Side-chain changes in a minibinder against a TfoX N-terminal domain-containing protein

The target was a TfoX N-terminal domain-containing protein, or possibly one domain of it: MPYDRALADRIRALLDDQPDLTEKAMFGGLAFLVGGAMAVAAGSQGDVMVRVDPAESDGLVADGGAHRMVMRGREMDGWLRVPAAHLDDAALERWVRRGVARASSLRST

The starting design was an 85-residue minibinder: SLDIQMELLVIELMESIMYNKPKAIKKLLAQAISVAKRQVKADPSKRNKDRLKTLQALHKDAMAGKINESFMDKFMKVYKDVSGQ

A model of the two together, with the target as the first chain:
């Protein structure tokens, strides 16, 4: 399954009034883009991938609920993954809003 | 746009590498090369030409089953190029 459909519906509902929102299926997920910049993606395990300011990653990981994407020992800047276990409605909204805010700031400059 | 398509493909590549999906890696690299060729046609800058060359080298490595540290070095160059914009 490329993504969790219930999770995608929850994200879609949070963003129903977001200008310039588009969706794109990708391998292993459904991406939500604001003005063409990817903001969040729904994963197949009920998890989300969230675009973040790299300068904020240490603080966000320390707060709990998200972890860095690490590829064969190499930390990937600009994204965090949030497991399904940490995605009640309030948490999902906070993460989605953060990803949208970051994507929107990338568009403006 | 072509830049948006490229960014999405590179993110999908990252995920496929993380989960050891060699068939997906090969397919996504072929798609990324196609987009990179269109980027070069639209704007024949050194940056776009170098991205295409690096993606072609990654594809050759992937076809040979060489998902090793050299592959990872090249992928990180592409990732930083695409996400540093």
């Amino acid at each position: 399954m490329p993504y969790d459909r219930a999770l995608a519906d929850r994200i879609r509902a949070l963003l129903d009034d977001q200008p310039d929102l588009t969706e794109k299926a990708m391998f292993g997920g459904l991406a939500f883009l604001v003005g063409g910049a990817m903001a969040v993606a729904a994963g197949s395990q009920g998890d989300v991938m969230v675009r973040v300011d790299p300068a904020e990653s240490d603080g966000l990981v320390a707060d709990g609920g998200a972890h860095r994407m690490v590829m064969r020992g190499r930390e990937m800047d600009g994204w965090l993954r949030v497991p399904a276990a940490h995605l009640d409605d309030a948490a999902l909204e906070r993460w989605v809003r953060r990803g949208v805010a970051r994507a929107s700031s990338l568009r403006s400059t | 746009s072509l830049d948006i398509q490229m960014e999405l493909l590179v993110i999908e590549l990252m995920e496929s590498i993380m989960y050891n999906k060699p068939k997906a890696i090969k397919k996504l690299l072929a798609q990324a090369i196609s987009v990179a060729k269109r980027q070069v046609k639209a704007d024949p800058s050194k940056r776009n030409k170098d991205r295409l060359k690096t993606l072609q080298a990654l594809h050759k490595d992937a076809m040979a089953g060489k998902i090793n540290e050299s592959f990872m070095d090249k992928f990180m160059k592409v990732y930083k190029d695409v996400s540093g914009q």

The site was rich in methionine. Target strands supplied M26, M38, M49 and W79, along with the basic K24, R51 and R81, while loops added F27 and a stretch carrying M69, M71, R72, R74 and M76. The binder met this surface mainly through helices 1 and 4. However plausible, the structures and binding effects described here were computed, not measured. Each mutant was built on and compared with the template, meaning the best design up to that point.

I67V was predicted to be tolerated, leaving the starting design as the template. This binder loop residue hydrogen-bonded to target R72 through its backbone, which valine did too. Binder I11 lost its contact with target W79, at no evident cost.

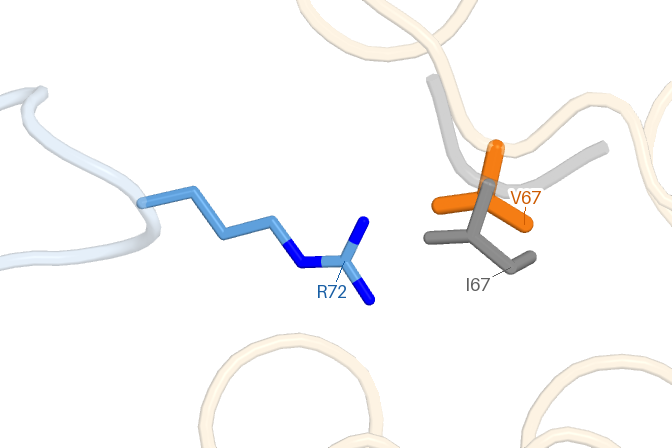
I67V beside target R72, with the old side chain in gray, the new one in orange and the target in blue. Here and below, any dashes link polar atoms that lie close in one sampled model; the description keeps to bonds found in a majority of the models.

E7A/S16E was predicted to be damaging and was dropped. In helix 1, alanine removed the salt bridge from E7 to target R51, while E16 lost the serine's glancing contact with target F27. Neighboring contacts also shifted, with binder I4 leaving target G36 and binder E12 pairing with target K24. The missing R51 bridge was a plausible cause, but the two changes were not separated.

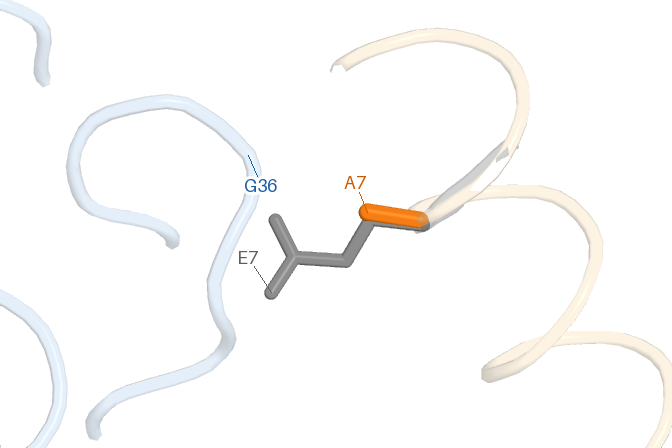
E7A near target G36, with the old binder laid onto the new pose.

The prediction for E7I was also damaging, so glutamate stayed. Isoleucine could not pair with target R51 and only grazed G36. New packing of binder L8 and I11 against target L33 and M26, respectively, did not compensate, suggesting that position 7 needed its negative charge more than hydrophobic bulk.

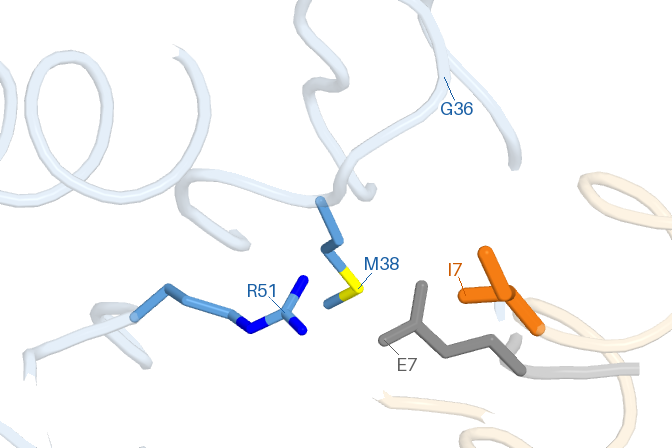
E7I with target G36, M38 and R51.

D73H came out neutral in the prediction and was not kept. The helix 4 aspartate had formed a salt bridge with target R74, which histidine scarcely reached. Binder E69 also paired with that arginine, perhaps making the second acid dispensable.

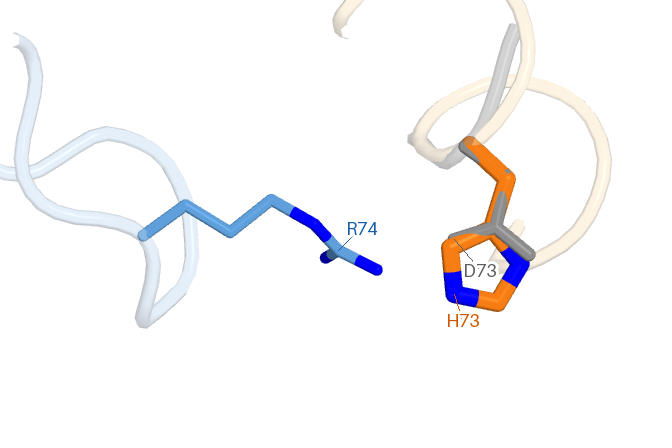
D73H beside target R74.

E15F was predicted to be strongly advantageous and became the template. The helix 1 glutamate had formed a salt bridge with target R81, whereas phenylalanine settled against target M26, M49 and M69. Flexible, polarizable methionine side chains fit well around aromatic rings, and covering them probably repaid the lost ion pair with much to spare. Nearby, binder L8 moved from target K24 to L33, and binder E12 gained a salt bridge with K24.

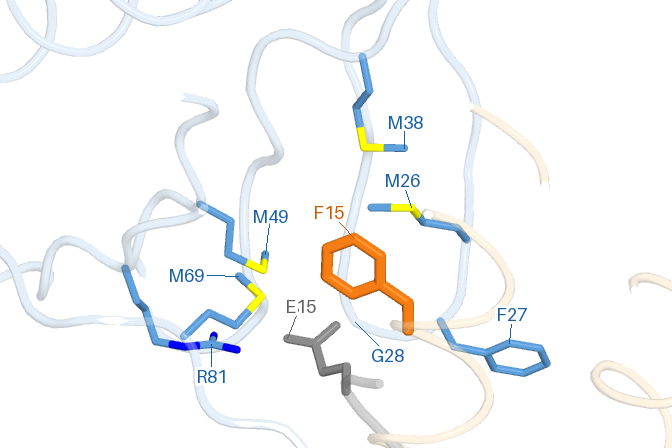
E15F among target M26, M38, M49, M69 and R81.

I4F made no appreciable difference to predicted binding, and isoleucine was retained. Near the start of helix 1, the larger residue exchanged packing against target G36 for packing against R107, apparently an even trade.

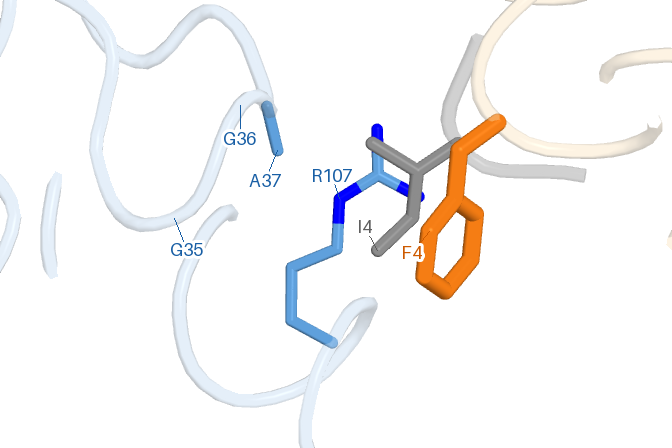
I4F with target G35, G36, A37 and R107.

I11V was predicted to be tolerated but did not replace the template. Valine still reached target M38 and W79 from helix 1, although binder M14 lost touch with target M69. A slightly smaller hydrophobic residue seemed sufficient for this patch.

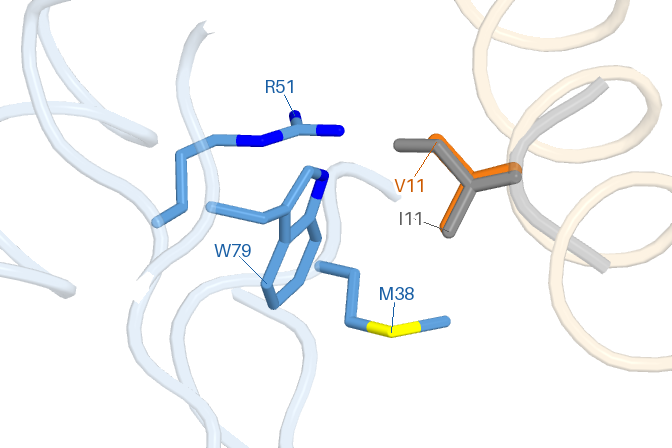
I11V with target M38, R51 and W79.

For S16F the predicted effect was damaging, and serine stayed. Where serine had only brushed target F27, phenylalanine packed against it, while binder A24 lost that same ring and binder I17 lost target R72. The new contact thus came at the expense of others, though those losses did not establish the cause.

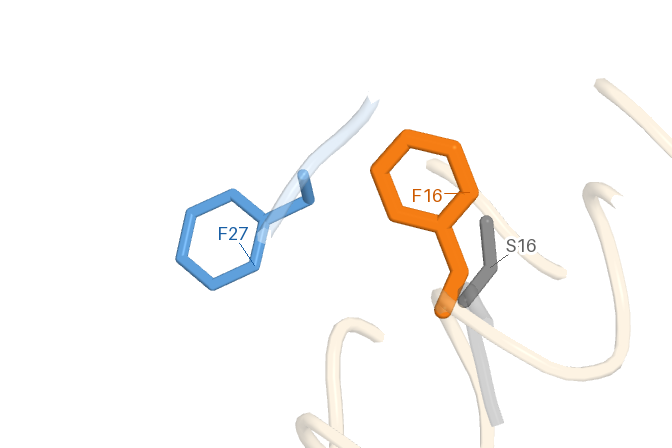
S16F beside target F27.

E12L, predicted to be advantageous, joined E15F in the template. The helix 1 glutamate had lain against target K24 and formed a salt bridge with it. Leucine gave up the charge pair, kept the packing and also reached target M26, although binder M14 lost contact with target M69. The lysine's aliphatic stem and the methionine probably suited a nonpolar partner, extending the hydrophobic patch around binder F15.

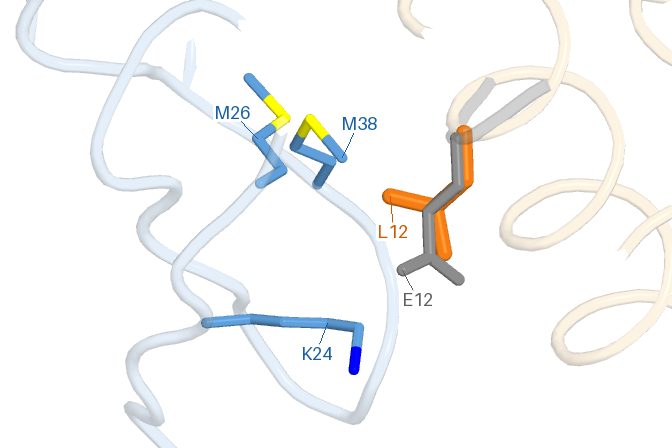
E12L with target K24, M26 and M38.

Together, I4Q/K21L were predicted to be damaging, and neither was carried forward. Isoleucine had packed against target G36 and R107, but glutamine made only marginal contact with R107. In the binder loop after helix 1, leucine rested on target F27 as lysine had. Weaker packing at position 4 or the lost charge at 21 could have been responsible, and a new contact between binder F15 and target W79 did not rescue the pair.

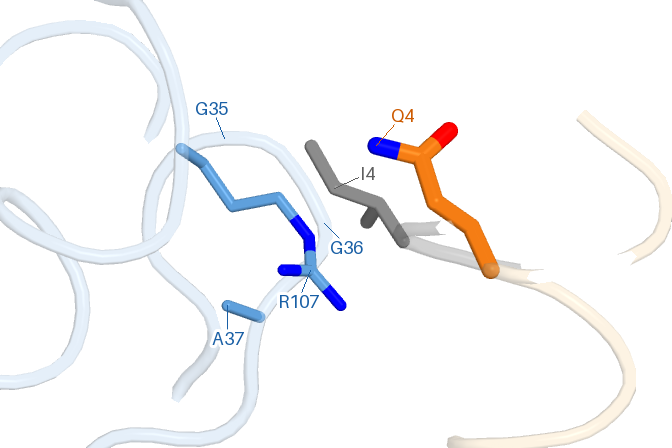
I4Q with target G35, G36, A37 and R107.

Predicted binding was essentially unchanged by I11L, so the template stood. Leucine kept the contacts with target M38 and W79, while binder M14 lost its own with W79. As with valine, hydrophobic character appeared to matter more here than exact shape.

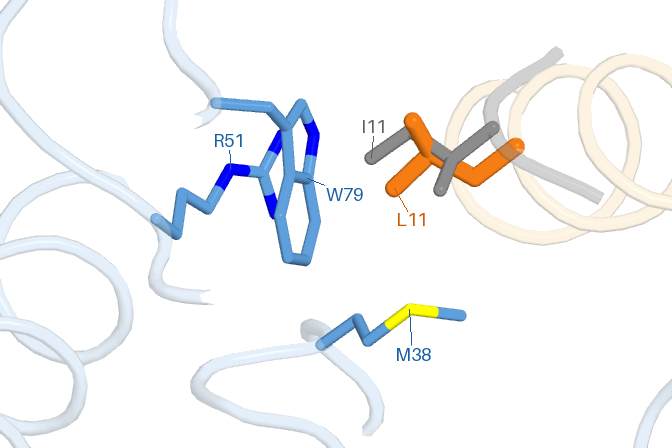
I11L with target M38, R51 and W79.

E7D/Y19Q was predicted to be advantageous, and both changes entered the template. The shorter aspartate preserved the salt bridge with target R51, and glutamine, at the end of helix 1, lay against target F27 and G28 as tyrosine had. Elsewhere, binder I11 gained target R51, binder F15 gained target M38, and binder I4 moved from target R107 to L106. The helix may have seated more snugly, but neither change could be credited alone.

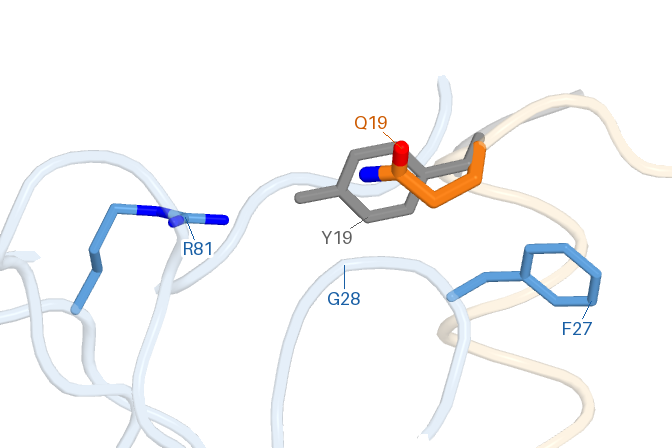
Y19Q with target F27, G28 and R81.

S16Y was tolerated in the prediction, without being adopted. Unlike serine, tyrosine packed against target M26 and F27 and hydrogen-bonded to the F27 backbone. Binder Q19 lost target G28 and binder A24 lost F27, possibly canceling those gains. The A24 contact had also disappeared with S16F, so its loss alone could not explain that result; the extra hydrogen bond or the different template may have mattered.

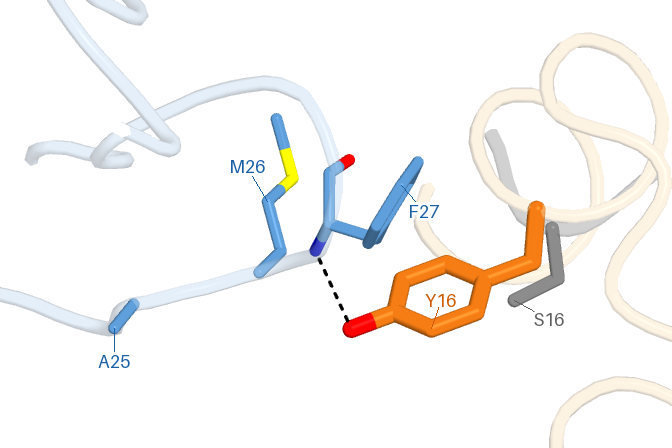
S16Y with target A25, M26 and F27.

I17M had a neutral predicted effect and was left behind. Both side chains packed from helix 1 against target M71, which seemed to accept either shape. Binder I11 lost its contact with target R51 without an apparent penalty.

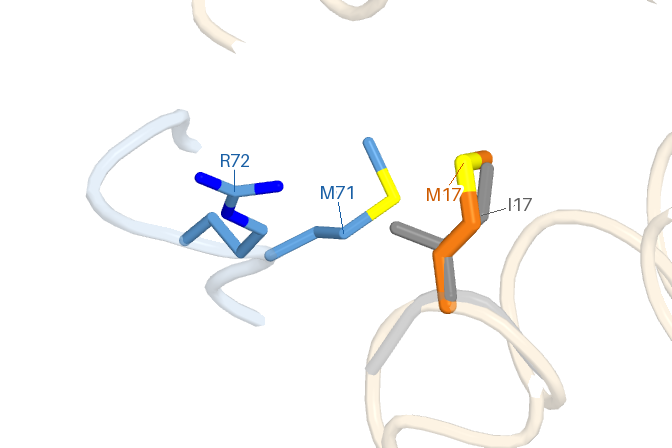
I17M with target M71 and R72.

Q19F was predicted to be tolerated, and glutamine remained. The ring covered the same target residues, F27 and G28, while binder F15 lost target M38 and binder M76 lost target R74. Tyrosine, glutamine and phenylalanine had all reached this loop, with no sign that an aromatic ring was required.

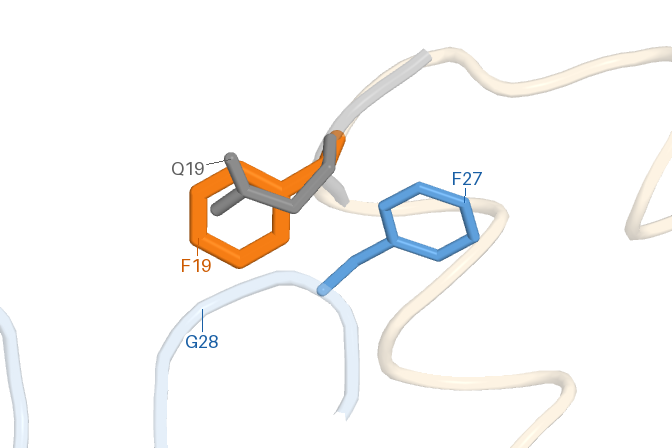
Q19F with target F27 and G28.

With S16A, predicted binding stayed level and the template was unchanged. Alanine made no lasting target contact, but serine had hardly touched target F27, so its hydroxyl probably contributed little. The contacts of binder I4 with target L106 and binder I11 with target R51 also lapsed.

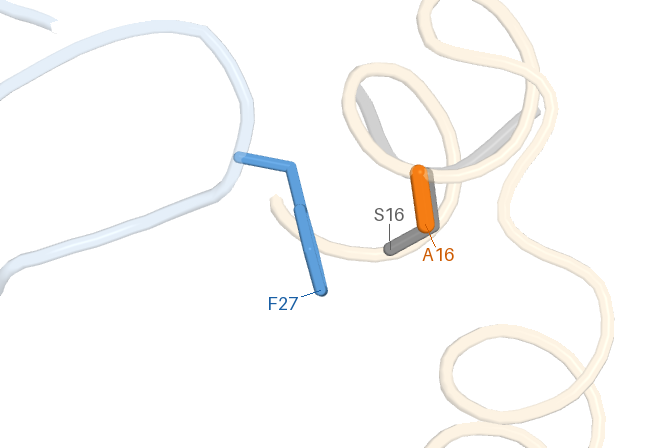
S16A beside target F27.

M14A was predicted to be tolerated, though it was not taken forward. From the middle of helix 1, alanine still touched target M71 and M76 but no longer reached W79. Binder I11 and F15 gave up target R51 and M38, respectively, and both picked up target M76, so repacking by neighbors may have made up for the smaller side chain.

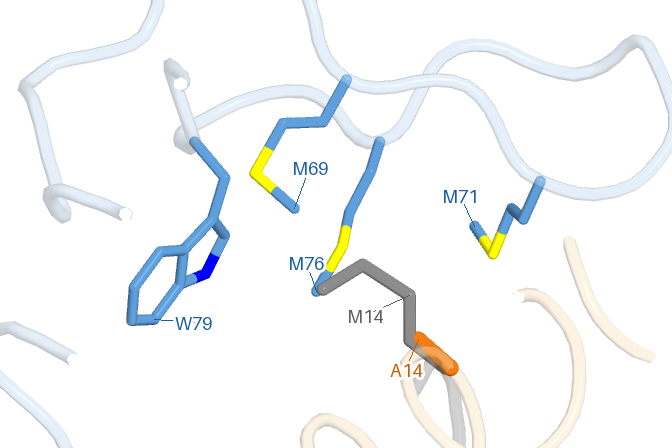
M14A among target M69, M71, M76 and W79.

I11R/Y79F was predicted to be severely damaging and was discarded. Binder I11 had packed against target M38, R51 and W79, while Y79 in helix 4 had rested on target M76 and hydrogen-bonded to the backbone of target D77. The mutant could not be placed reliably on the target, so there were no new contacts to read. Arginine would bring a positive charge into a hydrophobic patch beside R51, and phenylalanine lacks tyrosine's hydrogen-bonding hydroxyl. Either or both could have caused the loss.

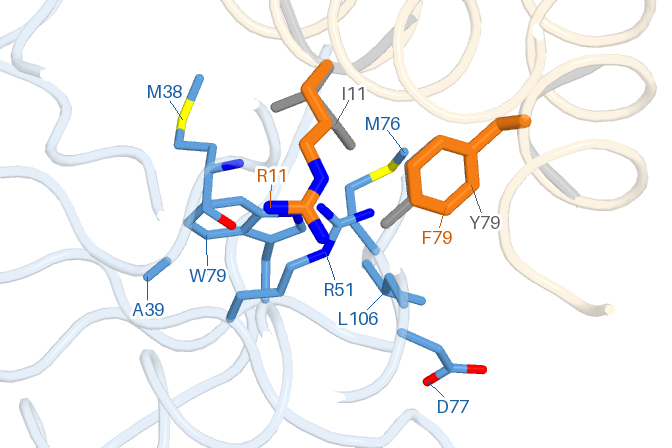
I11R/Y79F laid onto the earlier design's pose, with target M38, R51, M76, D77 and W79.

The best design overall carried E7D/E12L/E15F/Y19Q, had a confidently modeled interface and was predicted to be far better than the start: SLDIQMDLLVILLMFSIMQNKPKAIKKLLAQAISVAKRQVKADPSKRNKDRLKTLQALHKDAMAGKINESFMDKFMKVYKDVSGQ

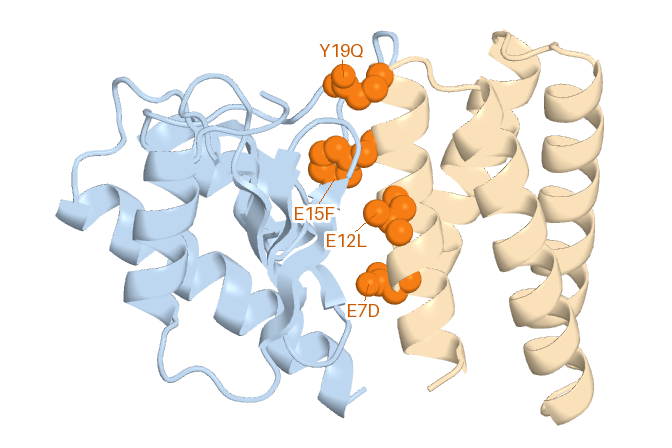
The whole final complex, with the target in pale blue, the binder in pale orange and the side chains changed by E7D/E12L/E15F/Y19Q as orange spheres.

The predictions favored a hydrophobic face on binder helix 1, with phenylalanine at 15 among the target methionines, leucine at 12 against target K24 and M26, and an aliphatic residue at 11 over target M38 and W79. They also favored an acid at 7 opposite target R51, so the worth of a salt bridge depended on its surroundings. Position 4 accepted isoleucine or phenylalanine, positions 14, 17 and 19 allowed some variation, and nothing tried at 16 improved on serine. In helix 4, binder M72, F75, M76 and Y79 covered the target's methionine-rich loop and E69 paired with target R74, although none was tested alone; the acid at 73 was replaceable. The predictions argued against removing the charge at 7 or placing phenylalanine at 16, and against the pairs I4Q/K21L and, above all, I11R/Y79F.